Side-chain edits in a nanobody directed at a Sphingomonas UrcA family protein

The starting design is a 126-residue nanobody (VHH), modelled against a UrcA family protein from Sphingomonas, or possibly one domain of it.

Target: MLLMLQSAPPAPPPEEEILVLSRKMRLIEVDIKAPRRRGKLVLERCRVTNPTGRPELDAIPCEAARACMLDNPATRKQLSQCVEDKAQVRLDAVVAAWRTAA

Starting design: QVQLVESGGGSVQAGGSLRLSCAASGNITDNLLFGWFRQAPGKEREGVAALWVRFDSAYYADSVKGRFTVSLDNAKNTVYLQMNSLKPEDTALYYCAARRAKFPFFPWQKEVYDYWGQGTQVTVSA

Structure prediction before any mutation:
Amino acid sequence: MLLMLQSAPPAPPPEEEILVLSRKMRLIEVDIKAPRRRGKLVLERCRVTNPTGRPELDAIPCEAARACMLDNPATRKQLSQCVEDKAQVRLDAVVAAWRTAA
Amino acid sequence: QVQLVESGGGSVQAGGSLRLSCAASGNITDNLLFGWFRQAPGKEREGVAALWVRFDSAYYADSVKGRFTVSLDNAKNTVYLQMNSLKPEDTALYYCAARRAKFPFFPWQKEVYDYWGQGTQVTVSA
């Protein structure tokens, strides 16, 4: 069973495509369900519904949501702000890595 | 600081159309996400449409897809909700809302919106 491995990283996109993909990321739709159970928010579902086609981008919203849940956000507004902030950091990191590899 | 004023509500027979307006004023930036919400008596306020200003991107709840269209007039700082093929279950008080956003992750969660209008009534008779 292959637990986790990429044989080689995908080629970085050219700069024009980076701009297109960054714009697609700003439009990404995510099905997030975080109901309150026993006084705490619980992340029951997170799924990207209009993926960009780049796995490293498409993973960002839900990885951010899961990371934010580690801080036990008290409100949906706190969760929302955390997810957006962490998603921005992760997007910047992916773009920077693409530009460094180019 | 953003102020929102809705208008255009009224009464219409099923199958009819109405166009709601949301005039926005104050510190208007392109990172605003506008949302249209509605609240029927005895029900929770629910999101029906959203507009991401920066990319002129529209989002719709399943119950209104194909019938409602959201749009923006940048010159007037006004967001519109065109409602066609109206049904009695569309009867509600309709609110315009706005928030500053980095991503459109939470378009339907009323709790994340900071700015709200007063609401405009839409009544659809059978």

Residues are numbered sequentially along each chain, not by an antibody scheme. All structures and binding changes here are computed from predicted interfaces, not measured.

The binder sits mainly through CDR3. Its F103, P104, F105 and F106 lie against target helices and the neighbouring stretch from I28 to I32. Around them, binder R99, K102, E111 and D114 form salt bridges with target E84, D85, R76 and K77, respectively. From CDR2, F55 rests on target R23, R26 and L27, and Y59 on target E29. Each variant is made from and compared with the parent, the best design up to that point.

1. A101->H/D114->Q changes two CDR3 residues: A101 grazes target E84, and D114 pairs with target K77. Predicted affinity falls sharply, and the model cannot place the variant reliably. Histidine may crowd a tight spot and glutamine cannot form the salt bridge, but neither effect is isolated.

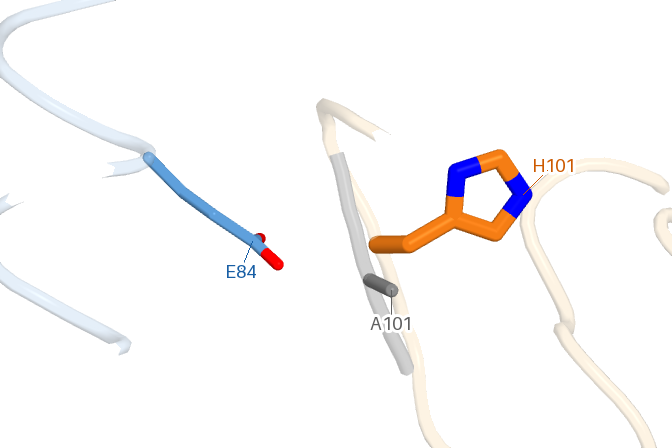
A101->H beside target E84, with the old side chain in gray, the new one in orange and target residues in blue. These views use one predicted model apiece and draw its polar contacts as dashes; the text follows the consensus of the predictions, so the two can differ.

2. F55->R/V112->Y replaces the CDR2 ring lying on target R23, R26 and L27, and a CDR3 valine against target S80. The predicted effect is strongly negative. R55 keeps only L27, while Y112 spreads over target R76, K77 and S80, and binder Q109 loses its hydrogen bond to R76. An arginine probably fits poorly beside the target's arginines, though the bulky tyrosine may share the blame.

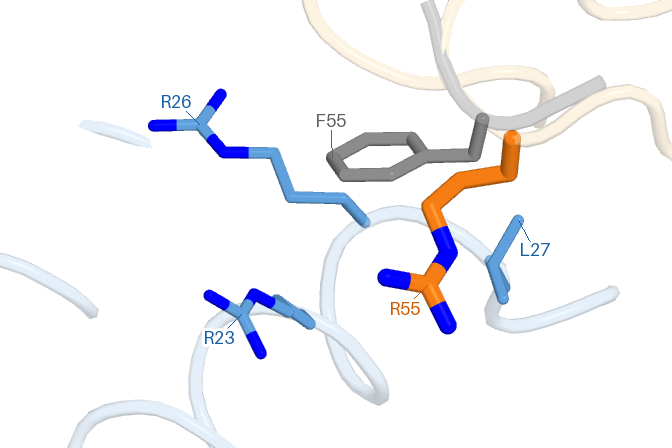
F55->R with target R23, R26 and L27.

3. Y59->L/F103->P removes the ring on target E29 and the ring that contacts target M25, R26, E84, A87, Q88 and L91. The pair is predicted to diminish binding greatly. No dependable binding arrangement emerges. Proline has little reach and constrains the backbone, making it a plausible cause, but its share cannot be separated from the leucine's.

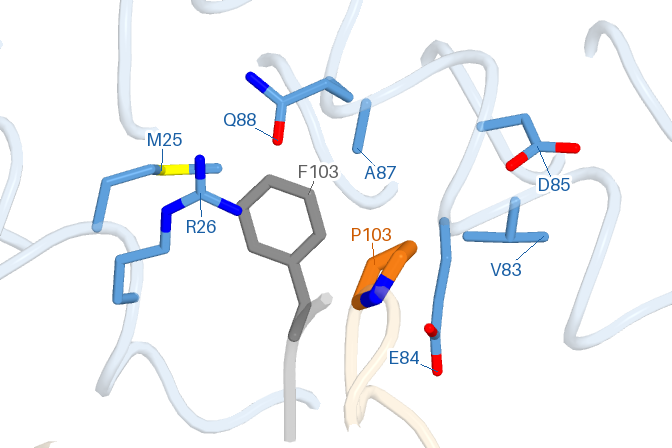
F103->P, with the variant laid onto the parent's pose, near target M25, R26, E84, A87 and Q88.

4. R99->I alters a CDR3 arginine that hydrogen-bonds to target S80 and forms a salt bridge with target E84. Predicted affinity is essentially unchanged, and the parent stays. I99 only brushes target K77. Binder W52 gains a hydrogen bond to the target R26 backbone and the V112 backbone gains one to K77, while Q109 loses its bond to R76. These shifts may offset the loss, or the arginine's bonds may be worth little.

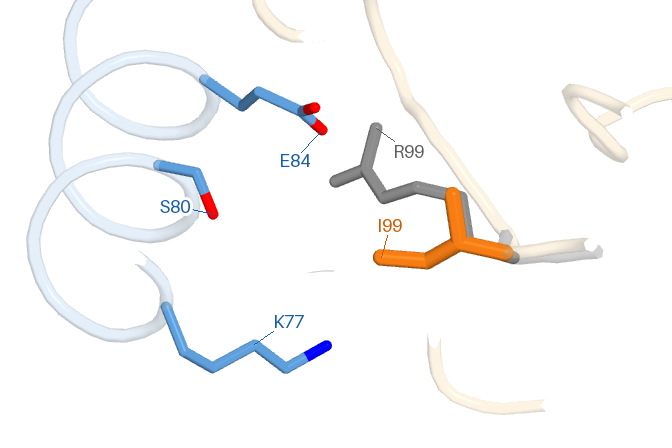
R99->I with target K77, S80 and E84.

5. W52->Y/F55->D edits CDR2, where W52 lightly meets target R26 and F55 covers target R23, R26 and L27. The predicted effect is negative. Y52 now rests on R26 and D55 forms a salt bridge with it, but position 55 gives up R23 and L27. Other hydrogen bonds are both made and broken, and binder P104 leaves L27. The new charge pair may not repay the lost ring, although the edits are not separated.

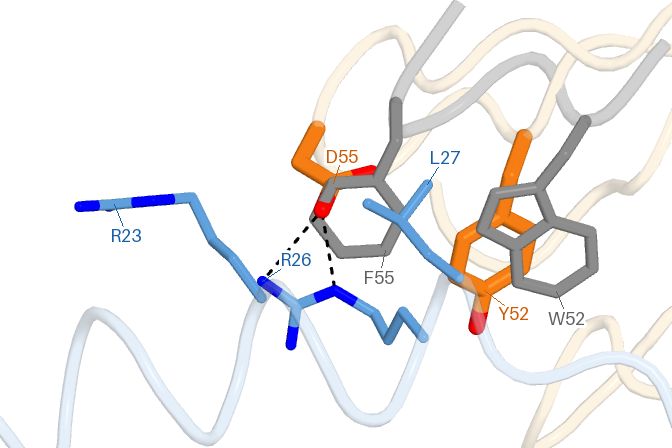
W52->Y/F55->D with target R23, R26 and L27.

6. A101->Y/F103->Y puts tyrosines in place of the alanine at the edge of target E84 and the phenylalanine spanning target M25 to L91. Predicted affinity drops steeply, with no trustworthy placement on the target. Added bulk at either position could disturb the way CDR3 sits.

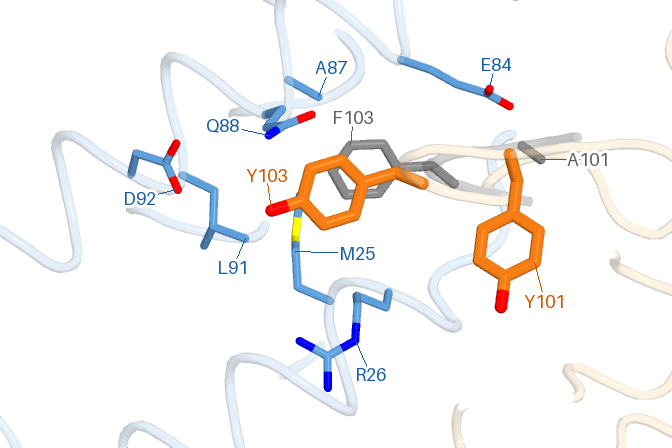
A101->Y/F103->Y with target M25, R26, E84, A87, Q88 and L91.

7. F103->Y alone adds just a hydroxyl to the ring contacting target M25, R26, E84, A87, Q88 and L91. This edit is predicted to diminish binding severely. Y103 gains a hydrogen bond to Q88 but loses L91, and binder Q109 no longer bonds to target R76. The site seems to prefer a nonpolar ring tip near L91. This edit could also account for much of the loss in variant 6.

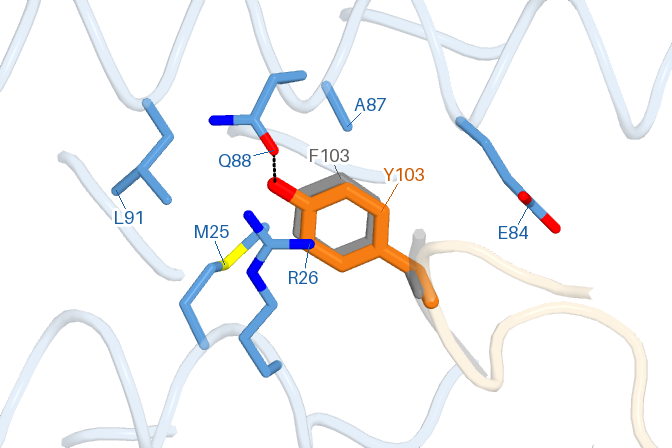
F103->Y with target M25, R26, E84, A87, Q88 and L91.

8. S57->G removes a CDR2 side chain that only skims target L27. Predicted affinity rises, and the variant becomes the parent. G57 is just as marginal a contact, but its neighbours gain hydrogen bonds: W52 to the target R26 backbone, the F55 backbone to target R23, and Y59 to the target L27 backbone. Glycine allows backbone angles that other residues resist, so it probably lets CDR2 settle against the target.

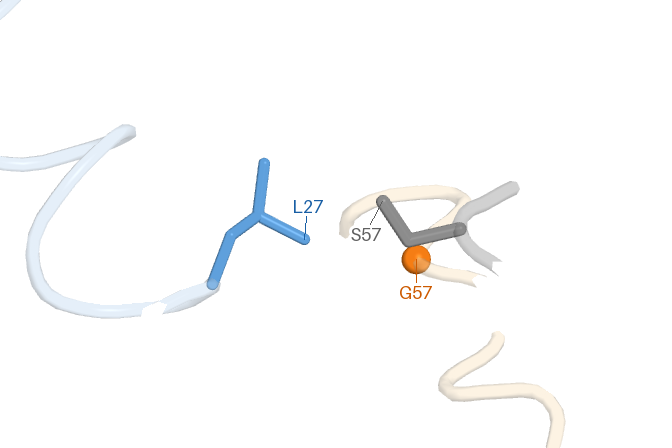
S57->G beside target L27.

9. F55->Y/Q109->D modifies the ring on target R23, R26 and L27, and a CDR3 glutamine that in this parent hardly reaches target R76. The predicted effect is positive, and both edits are carried forward. Y55 keeps the backbone bond to R23 and still lies on R26 and L27, while D109 presses against R76 and forms a salt bridge. Adding a charge pair while retaining the ring is a likely explanation, though neither edit is tested alone.

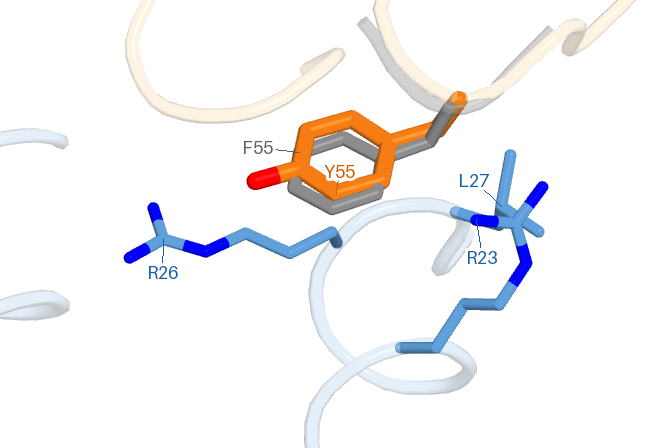
F55->Y with target R23, R26 and L27.

10. Y55->Q/F103->G removes the CDR2 ring on target R26 and L27 and the CDR3 ring spanning target M25 to L91. A large fall in predicted affinity follows. Q55 hydrogen-bonds to target R23 and keeps L27, but G103 retains only a faint contact with E84, and binder K102 loses its backbone bond to R26. Given variant 7, emptying the site at 103 probably explains much of the loss.

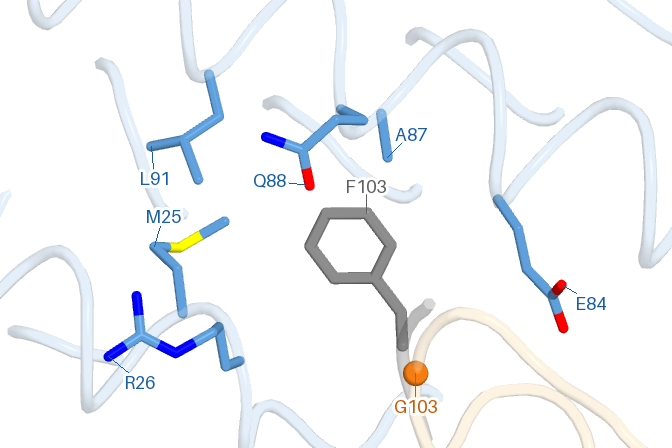
F103->G with target M25, R26, E84, A87, Q88 and L91.

11. G57->S/D114->K restores the serine near target L27 and reverses the charge of the aspartate paired with target K77. Predicted affinity falls. K114 finds no stable partner, and the hydrogen bonds from the binder Y55 backbone to target R23 and from Y59 to the L27 backbone disappear. Both arrived with the glycine, which supports its proposed role. Placing lysine near K77 may add to the cost.

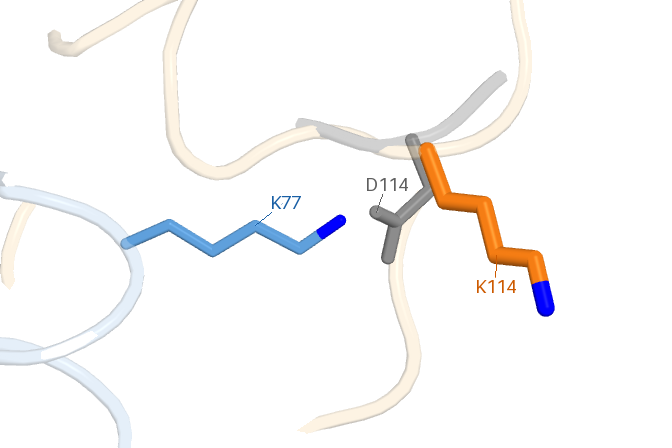
D114->K beside target K77.

12. W52->Y/P107->N changes a CDR2 tryptophan at the fringe of target R26 and L27, and a CDR3 proline with no persistent target contact. The pair is predicted to boost binding, and this variant is the new parent. Y52 only brushes R26 and N107 makes no lasting contact, so the contacts do not explain the gain. W52->Y also appears in variant 5, and its own effect remains unresolved.

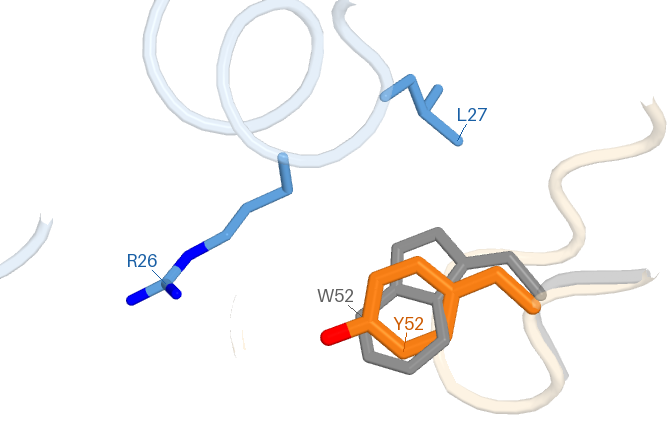
W52->Y with target R26 and L27.

13. R99->N replaces the arginine paired with target E84 by a short, neutral polar residue. The predicted effect is neutral, and the edit is not kept. N99 hydrogen-bonds to target K77, and binder V112 gains a backbone bond and packing there, while F105 loses contact with E84. As in variant 4, the salt bridge appears replaceable, perhaps because contacts at K77 compensate.

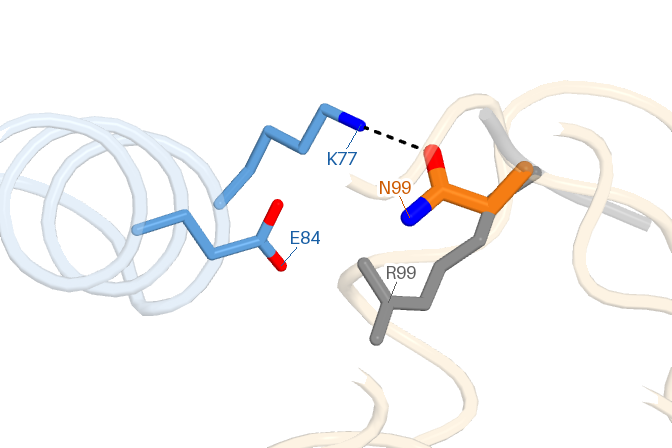
R99->N with target K77 and E84.

14. F105->L/F106->T shrinks adjacent CDR3 rings. F105 contacts target I28, V30, P61, V83, E84 and A87, and F106 contacts target I32, L79, S80 and V83. The predicted effect is heavily negative. L105 keeps only V30, V83 and E84, and T106 only I32, while binder K102 and P104 lose contacts with target R26. The smaller side chains probably leave this largely hydrophobic surface underfilled.

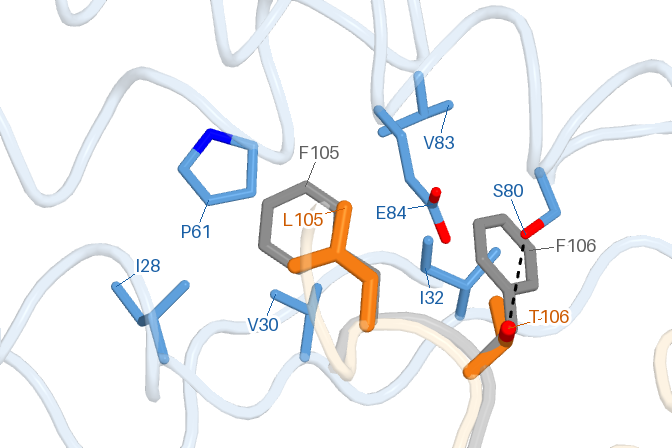
F105->L/F106->T with target I28, V30, I32, P61, S80, V83 and E84.

15. F106->V/D109->F replaces the ring on target I32, L79, S80 and V83, and the aspartate paired with target R76. Predicted affinity is far lower. V106 merely skirts target I28, E29 and V30, while F109 lies on I32 and R76 without the salt bridge. CDR2 gains some packing, but Y55 loses a hydrogen bond that it makes to target R26 in the parent. A ring at 109 apparently cannot make up for the vacated site and lost charge.

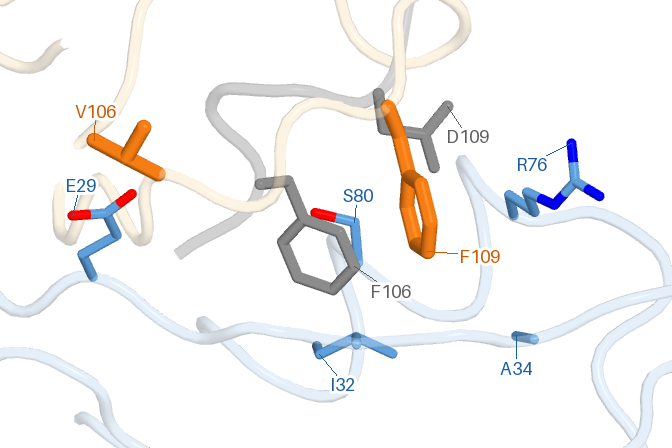
F106->V/D109->F, with the parent laid onto the new pose, near target E29, I32, R76 and S80.

16. F103->Q/P104->D introduces polar residues in place of the ring spanning target M25 to L91 and the proline on target R26 and L27. Together they are predicted to diminish binding markedly. Q103 hydrogen-bonds to Q88 and the E84 backbone but abandons M25, R26, A87 and L91. D104 keeps only L27, and binder Y55 loses its hydrogen bonds and its contact with L27. As in variant 7, new hydrogen bonds seem a poor trade for nonpolar packing, and losing proline may also loosen the loop.

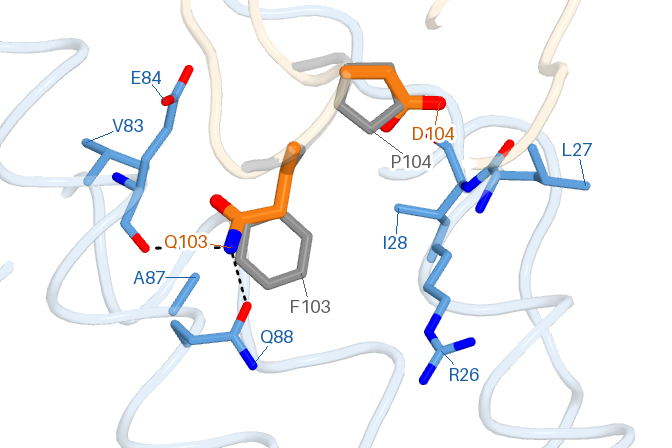
F103->Q/P104->D with target R26, L27, E84, A87 and Q88.

17. R99->L/F106->L puts leucine in place of both the arginine paired with target E84 and the ring on target I32, L79, S80 and V83. Predicted affinity declines. L99 has no consistent contact, L106 keeps I32 and S80 but loses L79 and V83, and binder V112 leaves target R76. Since other replacements at 99 are tolerated, the shorter reach at 106 is the likelier cause.

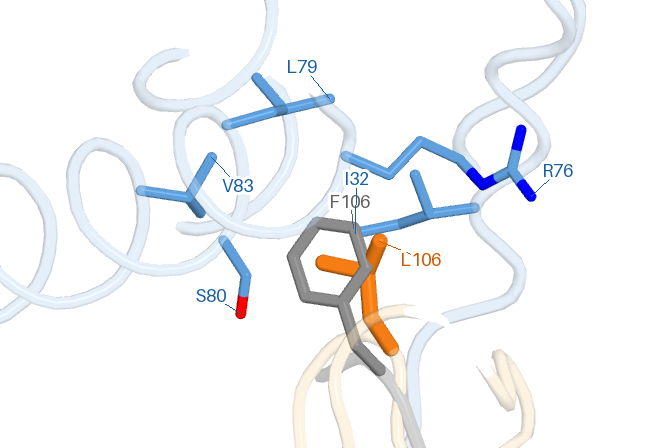
F106->L with target I32, R76, L79, S80 and V83.

The best design is variant 12, which carries W52->Y/F55->Y/S57->G/P107->N/Q109->D. Its predicted affinity is far above that of the starting design, and its interface is modelled with confidence.

Final design: QVQLVESGGGSVQAGGSLRLSCAASGNITDNLLFGWFRQAPGKEREGVAALYVRYDGAYYADSVKGRFTVSLDNAKNTVYLQMNSLKPEDTALYYCAARRAKFPFFNWDKEVYDYWGQGTQVTVSA

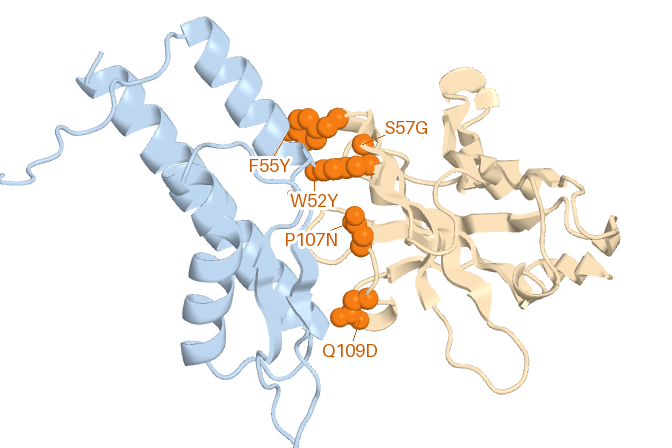
The final complex, with the target in pale blue, the binder in pale orange and side chains that differ from the start as orange spheres.

For this target, the predictions favor a nonpolar CDR3 core: binder F103 reaching target M25, A87 and L91, P104 on R26 and L27, F105 on I28, V30 and P61, and F106 on I32, L79 and V83. The evidence is firmest at 103, where even an added hydroxyl is costly. The other core positions change only in paired edits.

Around the core, the predictions favor complementary charges, with binder D109 and E111 at target R76, D114 at K77 and K102 at D85. Position 99 is more permissive, accepting isoleucine or asparagine. In CDR2, they favor glycine at 57 and an aromatic ring at 55, with Y59 bonding to the target backbone. Y52 and N107 are favored as a pair, for reasons that remain unclear.

The changes to avoid, on these predictions, are smaller or more polar residues in the core, even when they add hydrogen bonds. Bulk at 101, loss of the ring at 55 and loss of the acid at 109 or 114 are also suspect, although each occurs only alongside another edit.